Mutations at the interface of an antibody Fv with NIF3

The target is NGG1p interacting factor NIF3 from the Cyanobacteriota/Melainabacteria group, possibly a single domain of the protein. Its site spans a helical face and the neighbouring strands and loop. All structures here are predicted, and every change in binding is computed from those interfaces rather than measured.

Target sequence: MTKQRNYKLVVFVPQSHLELVRIALCKAGAGQIGKKYDNCTFMSPGIGTFQPLKGVKPFLGRQGKIERVGEARLETIVPANKIKKIIAAMKKVHPYEEAAYDVYKLENY

Starting Fv: VH: QVQLQQSGAELVRPGTSVKMSCKAAGYFFAMYSMGWIKQRPGHGLEWIGDINPANGKTNYNEKFKVKATLTADTSSVTAYMQLSSLTSEDSAIYYCTRKLFRFNEYWGQGTLVTVSA VL: DIVMTQSPSSLAMSVGQKVTLSCKSSQSLTLPEVDLDALAWYQQKPGQSPKMLVYFASNRYSGVPDRFIGSGSGTDFTLTISSVQAEDLADYFCQQGDKTPSTFGAGTKLELK

The predicted pose of the binder on its target:
């Protein structure tokens, strides 16, 4: 049988949309561990920072000022063959046009 | 454990203002928006507005936009609502809530405001 | 504004009976990108503040007994209590979270016979 590659998807999301994004990820196939567990995610609270650069019309904060926002680090396991579908589902419900997320390759042991 | 402790009952005169507080504990205050809900017998529950404590951004029900002013102070871990130009219609129980999406996950015990002449 | 209509306005039941509470919205509450309905249910016991029972129409909130079951979609929603207990004596409210301003139903009062 062909081994399934898995990724760790990490999404940074404001609290207002955390549960909505979690549900969207899992509906699209995230958070499955074998055939036994579904909806497997981990969430940690945090403070994100960013600084809008010159020439950007700020939608949040001020140009040249470091902004601090409360948000969650939402992470889950994702099959490699579903990663694009899952990222697309996340983007549809994420409140920011430029959602912050990272994809990490996972080792199989 | 999440706690929302609201300030005590207020007996006030028409035309005045009142400012009530909602002190949070047991969670990362700046992480969650704080909502405010009015409850009057015969008029049910009404959403007043909410505030993001991290940046002070507010969203108001248009019905209450002139009536209510929401603020938050992260150093004291407290959200506030001021009601202005009080009338008998403002006599109610007011709840602060911790938001989950646009729903109300945790509720304070309520602050009774009585407006009488 | 989205109008939320609850029925019945009050209901008297015996312990152990099945209760079905209705909540209807004046327009669909479906969030099309995720096929979820922006509807919550709350319980308010006499002298207490409300408590969340259900969110997104059918997700039972943490710590809520299994006898509370939310269902429905679009404009028609139901809260079912499969076997009523004495402690379930309360007012029950639905709330939509789809459009600003967020609005509540007028409530259903559940009483014991």

Numbering is sequential along each chain and follows no antibody scheme. Initially, the light chain lies against the target helix bearing Glu19, Leu20, Ile23 and Lys27, while CDR-H1 reaches target Gln15 and the strands at Pro45 and Gly70. Each variant is made from, and compared with, the parent sequence, meaning the best design so far.

Variant 1. After heavy-chain Tyr32Gln with light-chain Leu36Phe and Phe56His, the binder is predicted to hold the target far more loosely than the parent sequence does. In the parent, these residues rest respectively on target Gln15, on Ile23, and across Glu19, Leu20 and Ile23. The variant has no reliable pose, but a polar histidine plausibly suits this largely hydrophobic patch less well than phenylalanine.

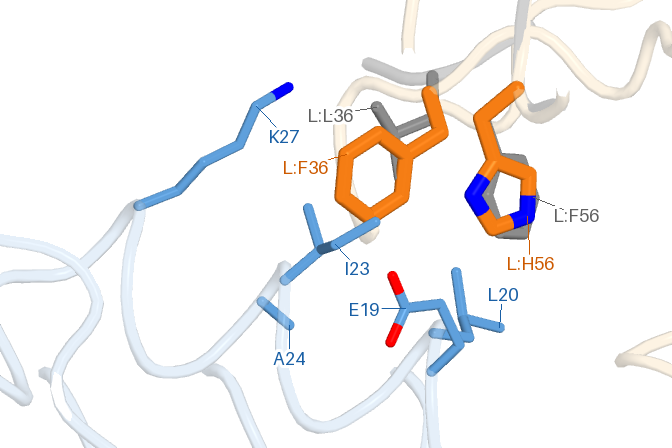
Light-chain Leu36Phe and Phe56His are overlaid on the parent pose near target Glu19, Leu20 and Ile23, with old side chains gray, new ones orange and target residues blue. Here and below, any dashes link polar atoms that lie close in one sampled model; some don't hold up in repeat predictions, and the text doesn't count them.

Variant 2. The predicted effect on affinity of light-chain Leu31Asp, Val34Ile and Tyr55Trp is strongly detrimental. Originally, Leu31 grazes target Leu20, Val34 sits against Leu20, Ala24 and Val93, and the framework residue Tyr55 hydrogen-bonds to Glu19. The new complex cannot be placed with confidence. A charge beside target Leu20 and the missing tyrosine hydroxyl are both possible causes.

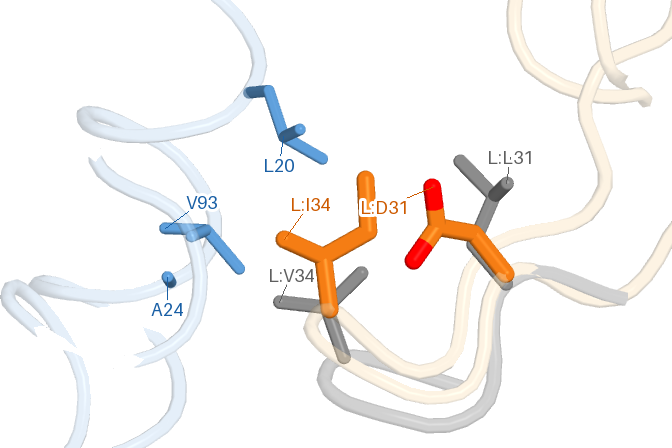
Light-chain Val34Ile and Leu31Asp are overlaid on the parent pose beside target Leu20, Ala24 and Val93.

Variant 3. Predicted affinity for the heavy-chain Ala54Ser, Leu100Tyr and Phe101Tyr variant goes down. Leu100 normally leans on target Glu19, while Ala54 only brushes Arg68 and Gly70, and Phe101 brushes Ser16 and Leu20. Each mutation adds a hydroxyl, and position 100 also gains bulk, but the pose is too uncertain to show which matters.

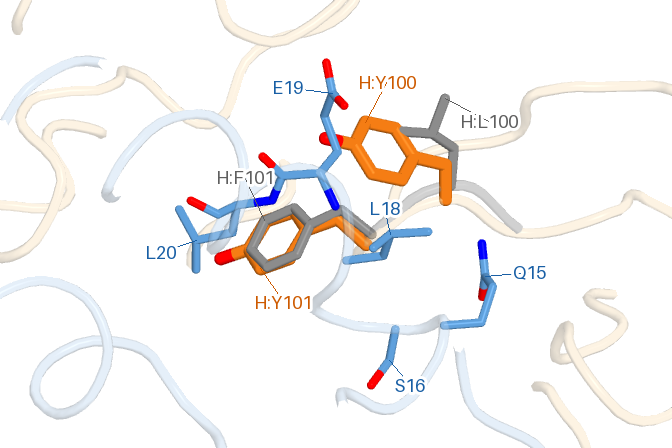
Heavy-chain Leu100Tyr and Phe101Tyr are overlaid on the parent pose near target Ser16, Glu19 and Leu20.

Variant 4. The expected outcome of light-chain Val34Phe, Tyr55Arg and Phe56Tyr is a large loss of binding. All three original residues contact the target's Glu19–Lys27 helix, and the variant yields no dependable pose. Phenylalanine may be too large for the space valine fills by target Ala24. Arginine could in principle pair with target Glu19, but no benefit is apparent in this combination.

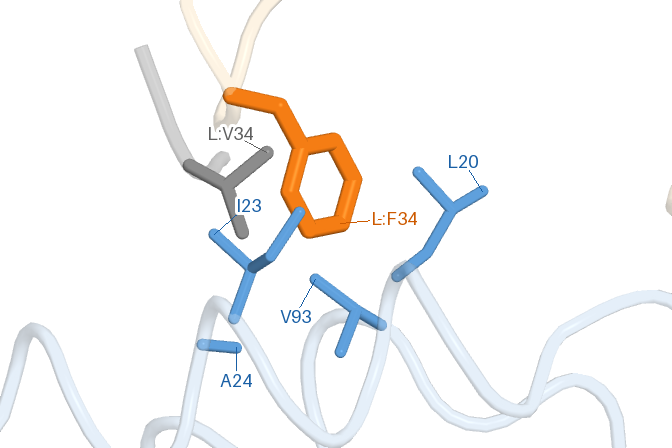
Light-chain Val34Phe is shown with target Leu20, Ile23, Ala24 and Val93.

Variant 5. Introducing heavy-chain Lys99Asp and Phe101Met with light-chain Glu33Ser produces much looser predicted binding than the parent sequence. Glu33 originally lies against target Lys92, Phe101 makes only glancing contact, and Lys99 has no lasting partner on the target. No binding mode is resolved, although reversing a charge near acidic target Glu19 and removing an acid beside Lys92 could both be unfavorable.

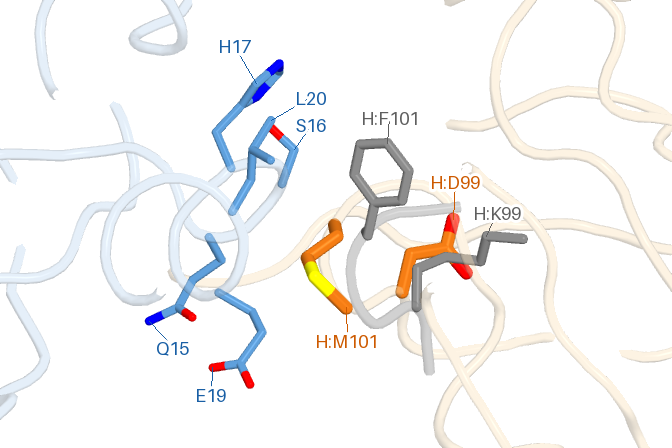
Heavy-chain Phe101Met and Lys99Asp are shown near target Ser16, His17, Glu19 and Leu20.

Variant 6. The binder bearing heavy-chain Met31Val with light-chain Glu33Asp and Asn59Tyr is predicted to outperform the parent sequence. Val31 trades methionine's contacts with target Pro45 and Glu71 for Gln15, Gly46 and Ile47, keeping Gly70. Asp33 stays against target Lys92, and Tyr59 reaches Ile23, which asparagine did not engage. The new hydrophobic packing probably outweighs the contact that light-chain Val34 loses with target Ala24. All three mutations enter the parent sequence.

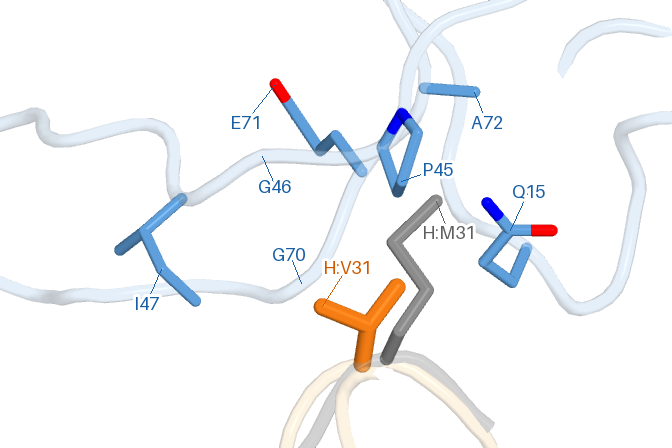
Heavy-chain Met31Val is shown among target Gln15, Pro45, Gly46, Ile47, Gly70 and Glu71.

Variant 7. After heavy-chain Asn52Gln and Ala54Val with light-chain Ser58Glu, the modelled binder holds the target more tightly than the parent sequence does. Where alanine only skimmed the strands, Val54 nestles against target Ile47, Arg68 and Val69, and heavy-chain Phe28 also gains Ile47. Positions 52 and 58 make no persistent contact before or after. Fuller nonpolar coverage of the strands is a likely explanation, though no mutation is tested alone. All three are carried forward.

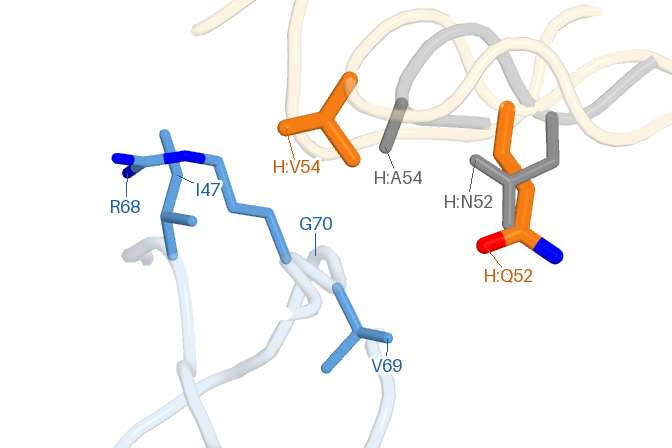
Heavy-chain Ala54Val and Asn52Gln are shown with target Ile47, Arg68, Val69 and Gly70.

Variant 8. The computed effect on affinity of heavy-chain Phe101Tyr with light-chain Tyr55Gln and Phe56Leu is severely detrimental. Gln55 keeps the hydrogen bond and packing with target Glu19, whereas Leu56 retains Leu20 and Ile23 but loses Glu19. Tyr101 settles against target His17 and Leu20, and CDR-L1 gains contacts, including a salt bridge from Asp35 to target Lys27. These changes do not explain so large a drop, which may reflect the loss of two broad aromatic surfaces over the helix.

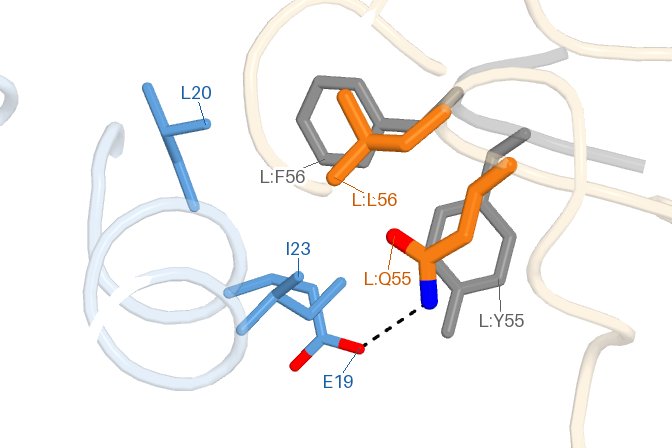
Light-chain Phe56Leu and Tyr55Gln are shown against target Glu19, Leu20 and Ile23.

Variant 9. Predicted affinity for the variant with heavy-chain Phe28Ser and Val54Thr and light-chain Phe56Ile falls sharply. The binder adopts a different pose. Ser28 gives up the packing on target Pro45 and Ile47, and Ile56 no longer reaches Glu19. Thr54 leaves the strands to touch target Leu60 and hydrogen-bond to the backbone of Phe59. Making two hydrophobic anchors polar may release the heavy chain from the strands.

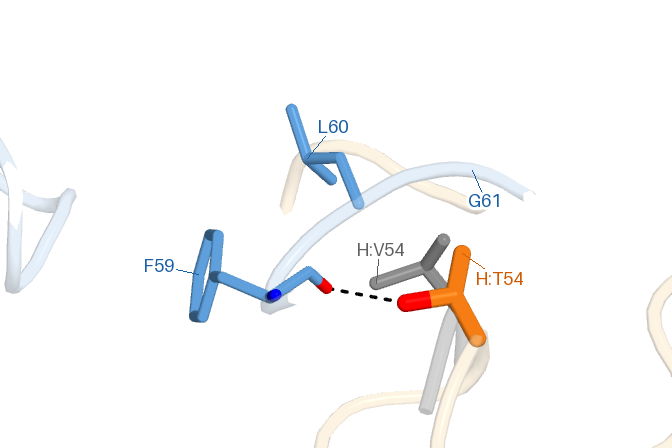
Heavy-chain Val54Thr is shown near target Phe59, Leu60 and Gly61, with the parent laid onto the new pose.

Variant 10. The modelled outcome of heavy-chain Val54Glu with light-chain Asp35Tyr and Tyr55Asn is a major loss of binding. No trustworthy pose emerges. Glutamate puts a charge where valine met target Ile47 and Val69, and asparagine may be too short to reach Glu19. Asp35 binds target Lys27 through its backbone, but its charge may also suit that neighbour.

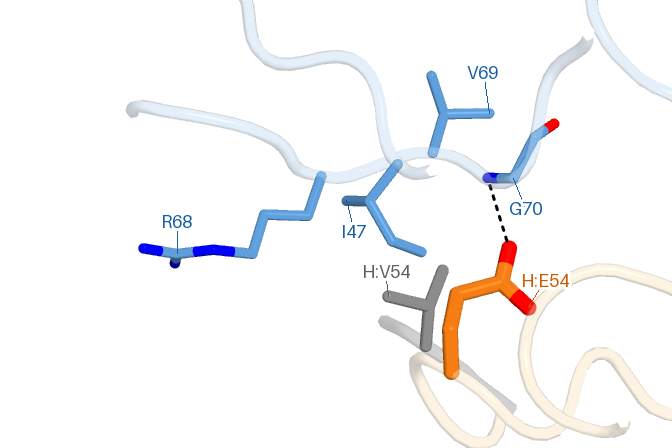
Heavy-chain Val54Glu is shown with target Ile47, Arg68, Val69 and Gly70.

Variant 11. Heavy-chain Lys57Tyr with light-chain Leu31Ile and Leu36Ile produces tighter predicted binding than the parent sequence. Unlike the unengaged lysine, Tyr57 lies against target Leu60, Gly61 and Glu67 and hydrogen-bonds to Glu67. Ile31 firms up the contact with target Leu20, and Ile36 extends from Ile23 alone to Leu20, Ala24 and Lys27 as well. Heavy-chain Tyr32 also gains a hydrogen bond to target Gln15, and Phe101 packs against His17 and Leu20. Branched isoleucines appear to fit the helix closely while tyrosine widens the interface. All three mutations are retained.

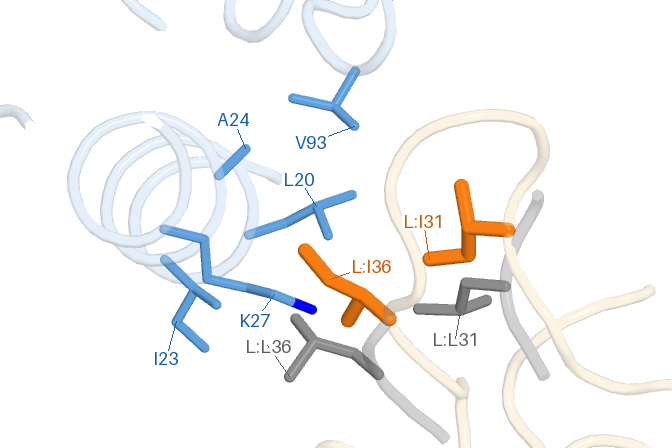
Light-chain Leu36Ile and Leu31Ile are shown against target Leu20, Ile23, Ala24 and Lys27.

Variant 12. The binder bearing heavy-chain Lys99Leu and Phe101Tyr with light-chain Pro32Gly is expected to perform about like the parent sequence, which stays unchanged. Tyr101 preserves phenylalanine's packing on target His17 and Leu20 and its backbone hydrogen bond with Ser16. The other two positions remain out of steady contact, and heavy-chain Tyr32 loses its bond to target Gln15. This tolerance suggests that Phe101Tyr was not the main liability in variants 3 and 8.

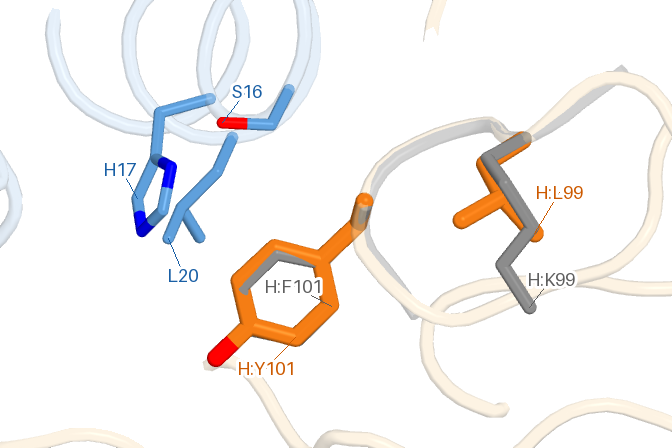
Heavy-chain Phe101Tyr and Lys99Leu are shown near target Ser16, His17 and Leu20.

Variant 13. After heavy-chain Tyr32Thr with light-chain Tyr55Asn and Tyr59Lys, the binder is predicted to grip the target more loosely than the parent sequence does. Thr32 loses the hydrogen bond to target Gln15 and scarcely reaches it, while Asn55 lets go of Glu19. Lys59 still touches target Ile23 but brings a like charge close to Arg22. Heavy-chain Val54 also loses target Arg68, and a new bond from Gln52 to the target Gly70 backbone apparently does not compensate.

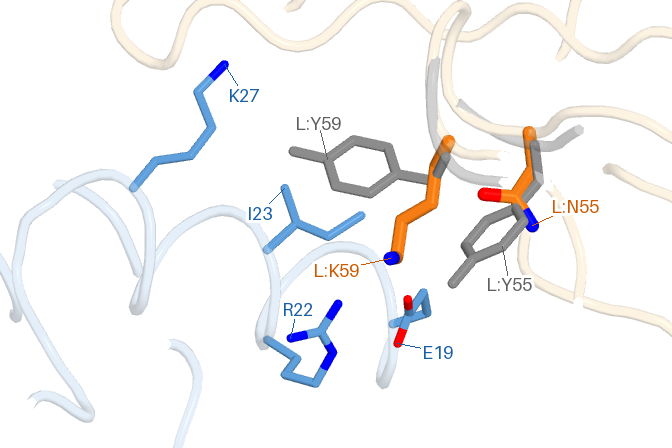
Light-chain Tyr59Lys and Tyr55Asn are shown with target Glu19, Arg22 and Ile23.

Variant 14. For heavy-chain Phe28Leu and Tyr57Arg with light-chain Thr100Arg, essentially no effect on affinity is expected. Leu28 keeps target Pro45 but loses Ile47. Arg57 keeps target Leu60 and forms a salt bridge with Glu67, which may offset the reduced packing. Light-chain position 100 has no stable contact with either side chain. The parent sequence is kept.

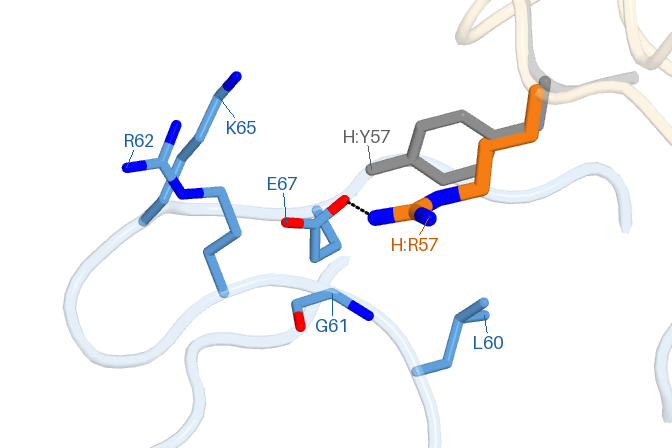
Heavy-chain Tyr57Arg is shown with target Leu60, Gly61 and Glu67.

Variant 15. Predicted affinity for the variant with heavy-chain Val54His and Leu100Lys and light-chain Tyr55Asn drops steeply. His54 hydrogen-bonds to the target Arg68 backbone but loses Val69. Lys100 adds a salt bridge to target Glu19, which Asn55 hardly reaches, and light-chain Glu58 pairs with target Lys27. Meanwhile, heavy-chain Tyr32 and Tyr57 lose their hydrogen bonds to target Gln15 and Glu67. Salt bridges, which must compete with water, seem a poor exchange for the parent's close fit.

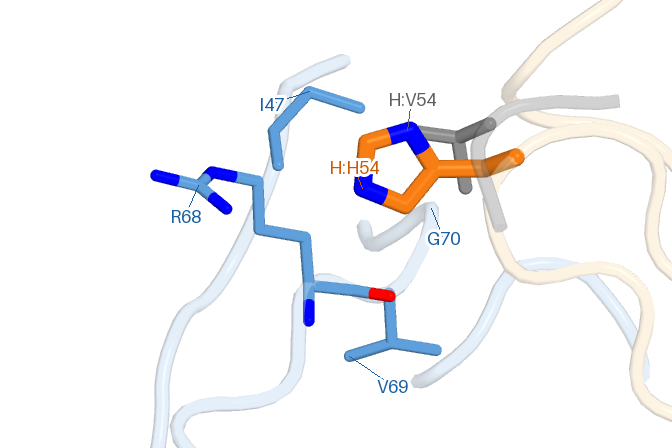
Heavy-chain Val54His is shown with target Ile47, Arg68, Val69 and Gly70.

Variant 16. The predicted outcome of light-chain Asp35Ser, Phe56Pro and Tyr59Phe is a large loss of binding. The pose is undetermined, so the causes remain uncertain. Proline removes the ring spanning target Glu19, Leu20 and Ile23 and may distort CDR-L2. Serine removes an acid beside target Lys27, while phenylalanine is a milder change beside Ile23.

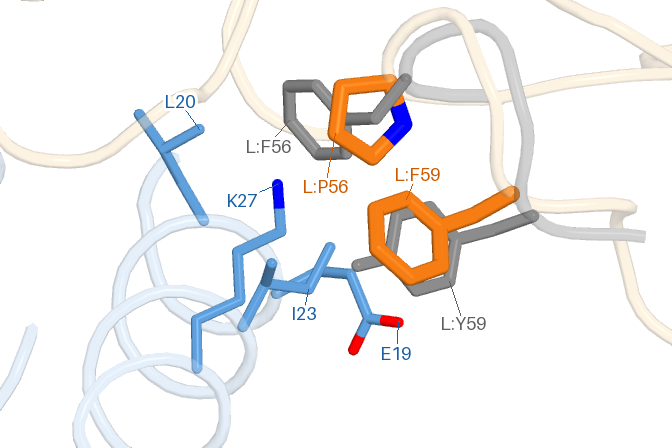
Light-chain Phe56Pro and Tyr59Phe are shown near target Glu19, Leu20, Ile23 and Lys27.

Variant 11 is the best design overall, with a confidently modelled interface and far stronger predicted binding than the starting Fv. It carries heavy-chain Met31Val, Asn52Gln, Ala54Val and Lys57Tyr, and light-chain Leu31Ile, Glu33Asp, Leu36Ile, Ser58Glu and Asn59Tyr.

Final Fv: VH: QVQLQQSGAELVRPGTSVKMSCKAAGYFFAVYSMGWIKQRPGHGLEWIGDIQPVNGYTNYNEKFKVKATLTADTSSVTAYMQLSSLTSEDSAIYYCTRKLFRFNEYWGQGTLVTVSA VL: DIVMTQSPSSLAMSVGQKVTLSCKSSQSLTIPDVDIDALAWYQQKPGQSPKMLVYFAEYRYSGVPDRFIGSGSGTDFTLTISSVQAEDLADYFCQQGDKTPSTFGAGTKLELK

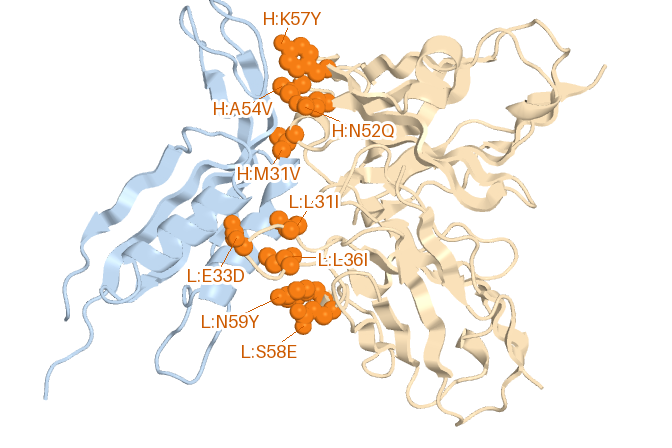
The final complex is shown with the target pale blue, the binder pale orange and side chains that differ from the start as orange spheres.

On the helical face, the predictions favor aromatic residues at light-chain Tyr55, Phe56 and Tyr59, covering target Glu19, Leu20 and Ile23. Every variant altering position 55 or 56 fares worse, though always alongside other mutations. Beside them, the favored residues are branched aliphatics at light-chain Ile31, Val34 and Ile36, and acids at Asp33 and Asp35 near target Lys92 and Lys27. Heavy-chain Tyr32 bonds to target Gln15, Leu100 rests on Glu19, and position 101 accepts phenylalanine or tyrosine against His17 and Leu20.

On the strands, the predictions favor valines at heavy-chain 31 and 54 and a large hydrophobic residue at 28, grouped around target Pro45, Ile47 and Val69. Heavy-chain 57 suits tyrosine, or possibly arginine, spanning target Leu60 and Glu67. The changes to avoid appear to be polar replacements for these hydrophobic anchors, bulky rings at light-chain 34 and 36, positive charge near target Arg22, and salt bridges gained at the expense of packing.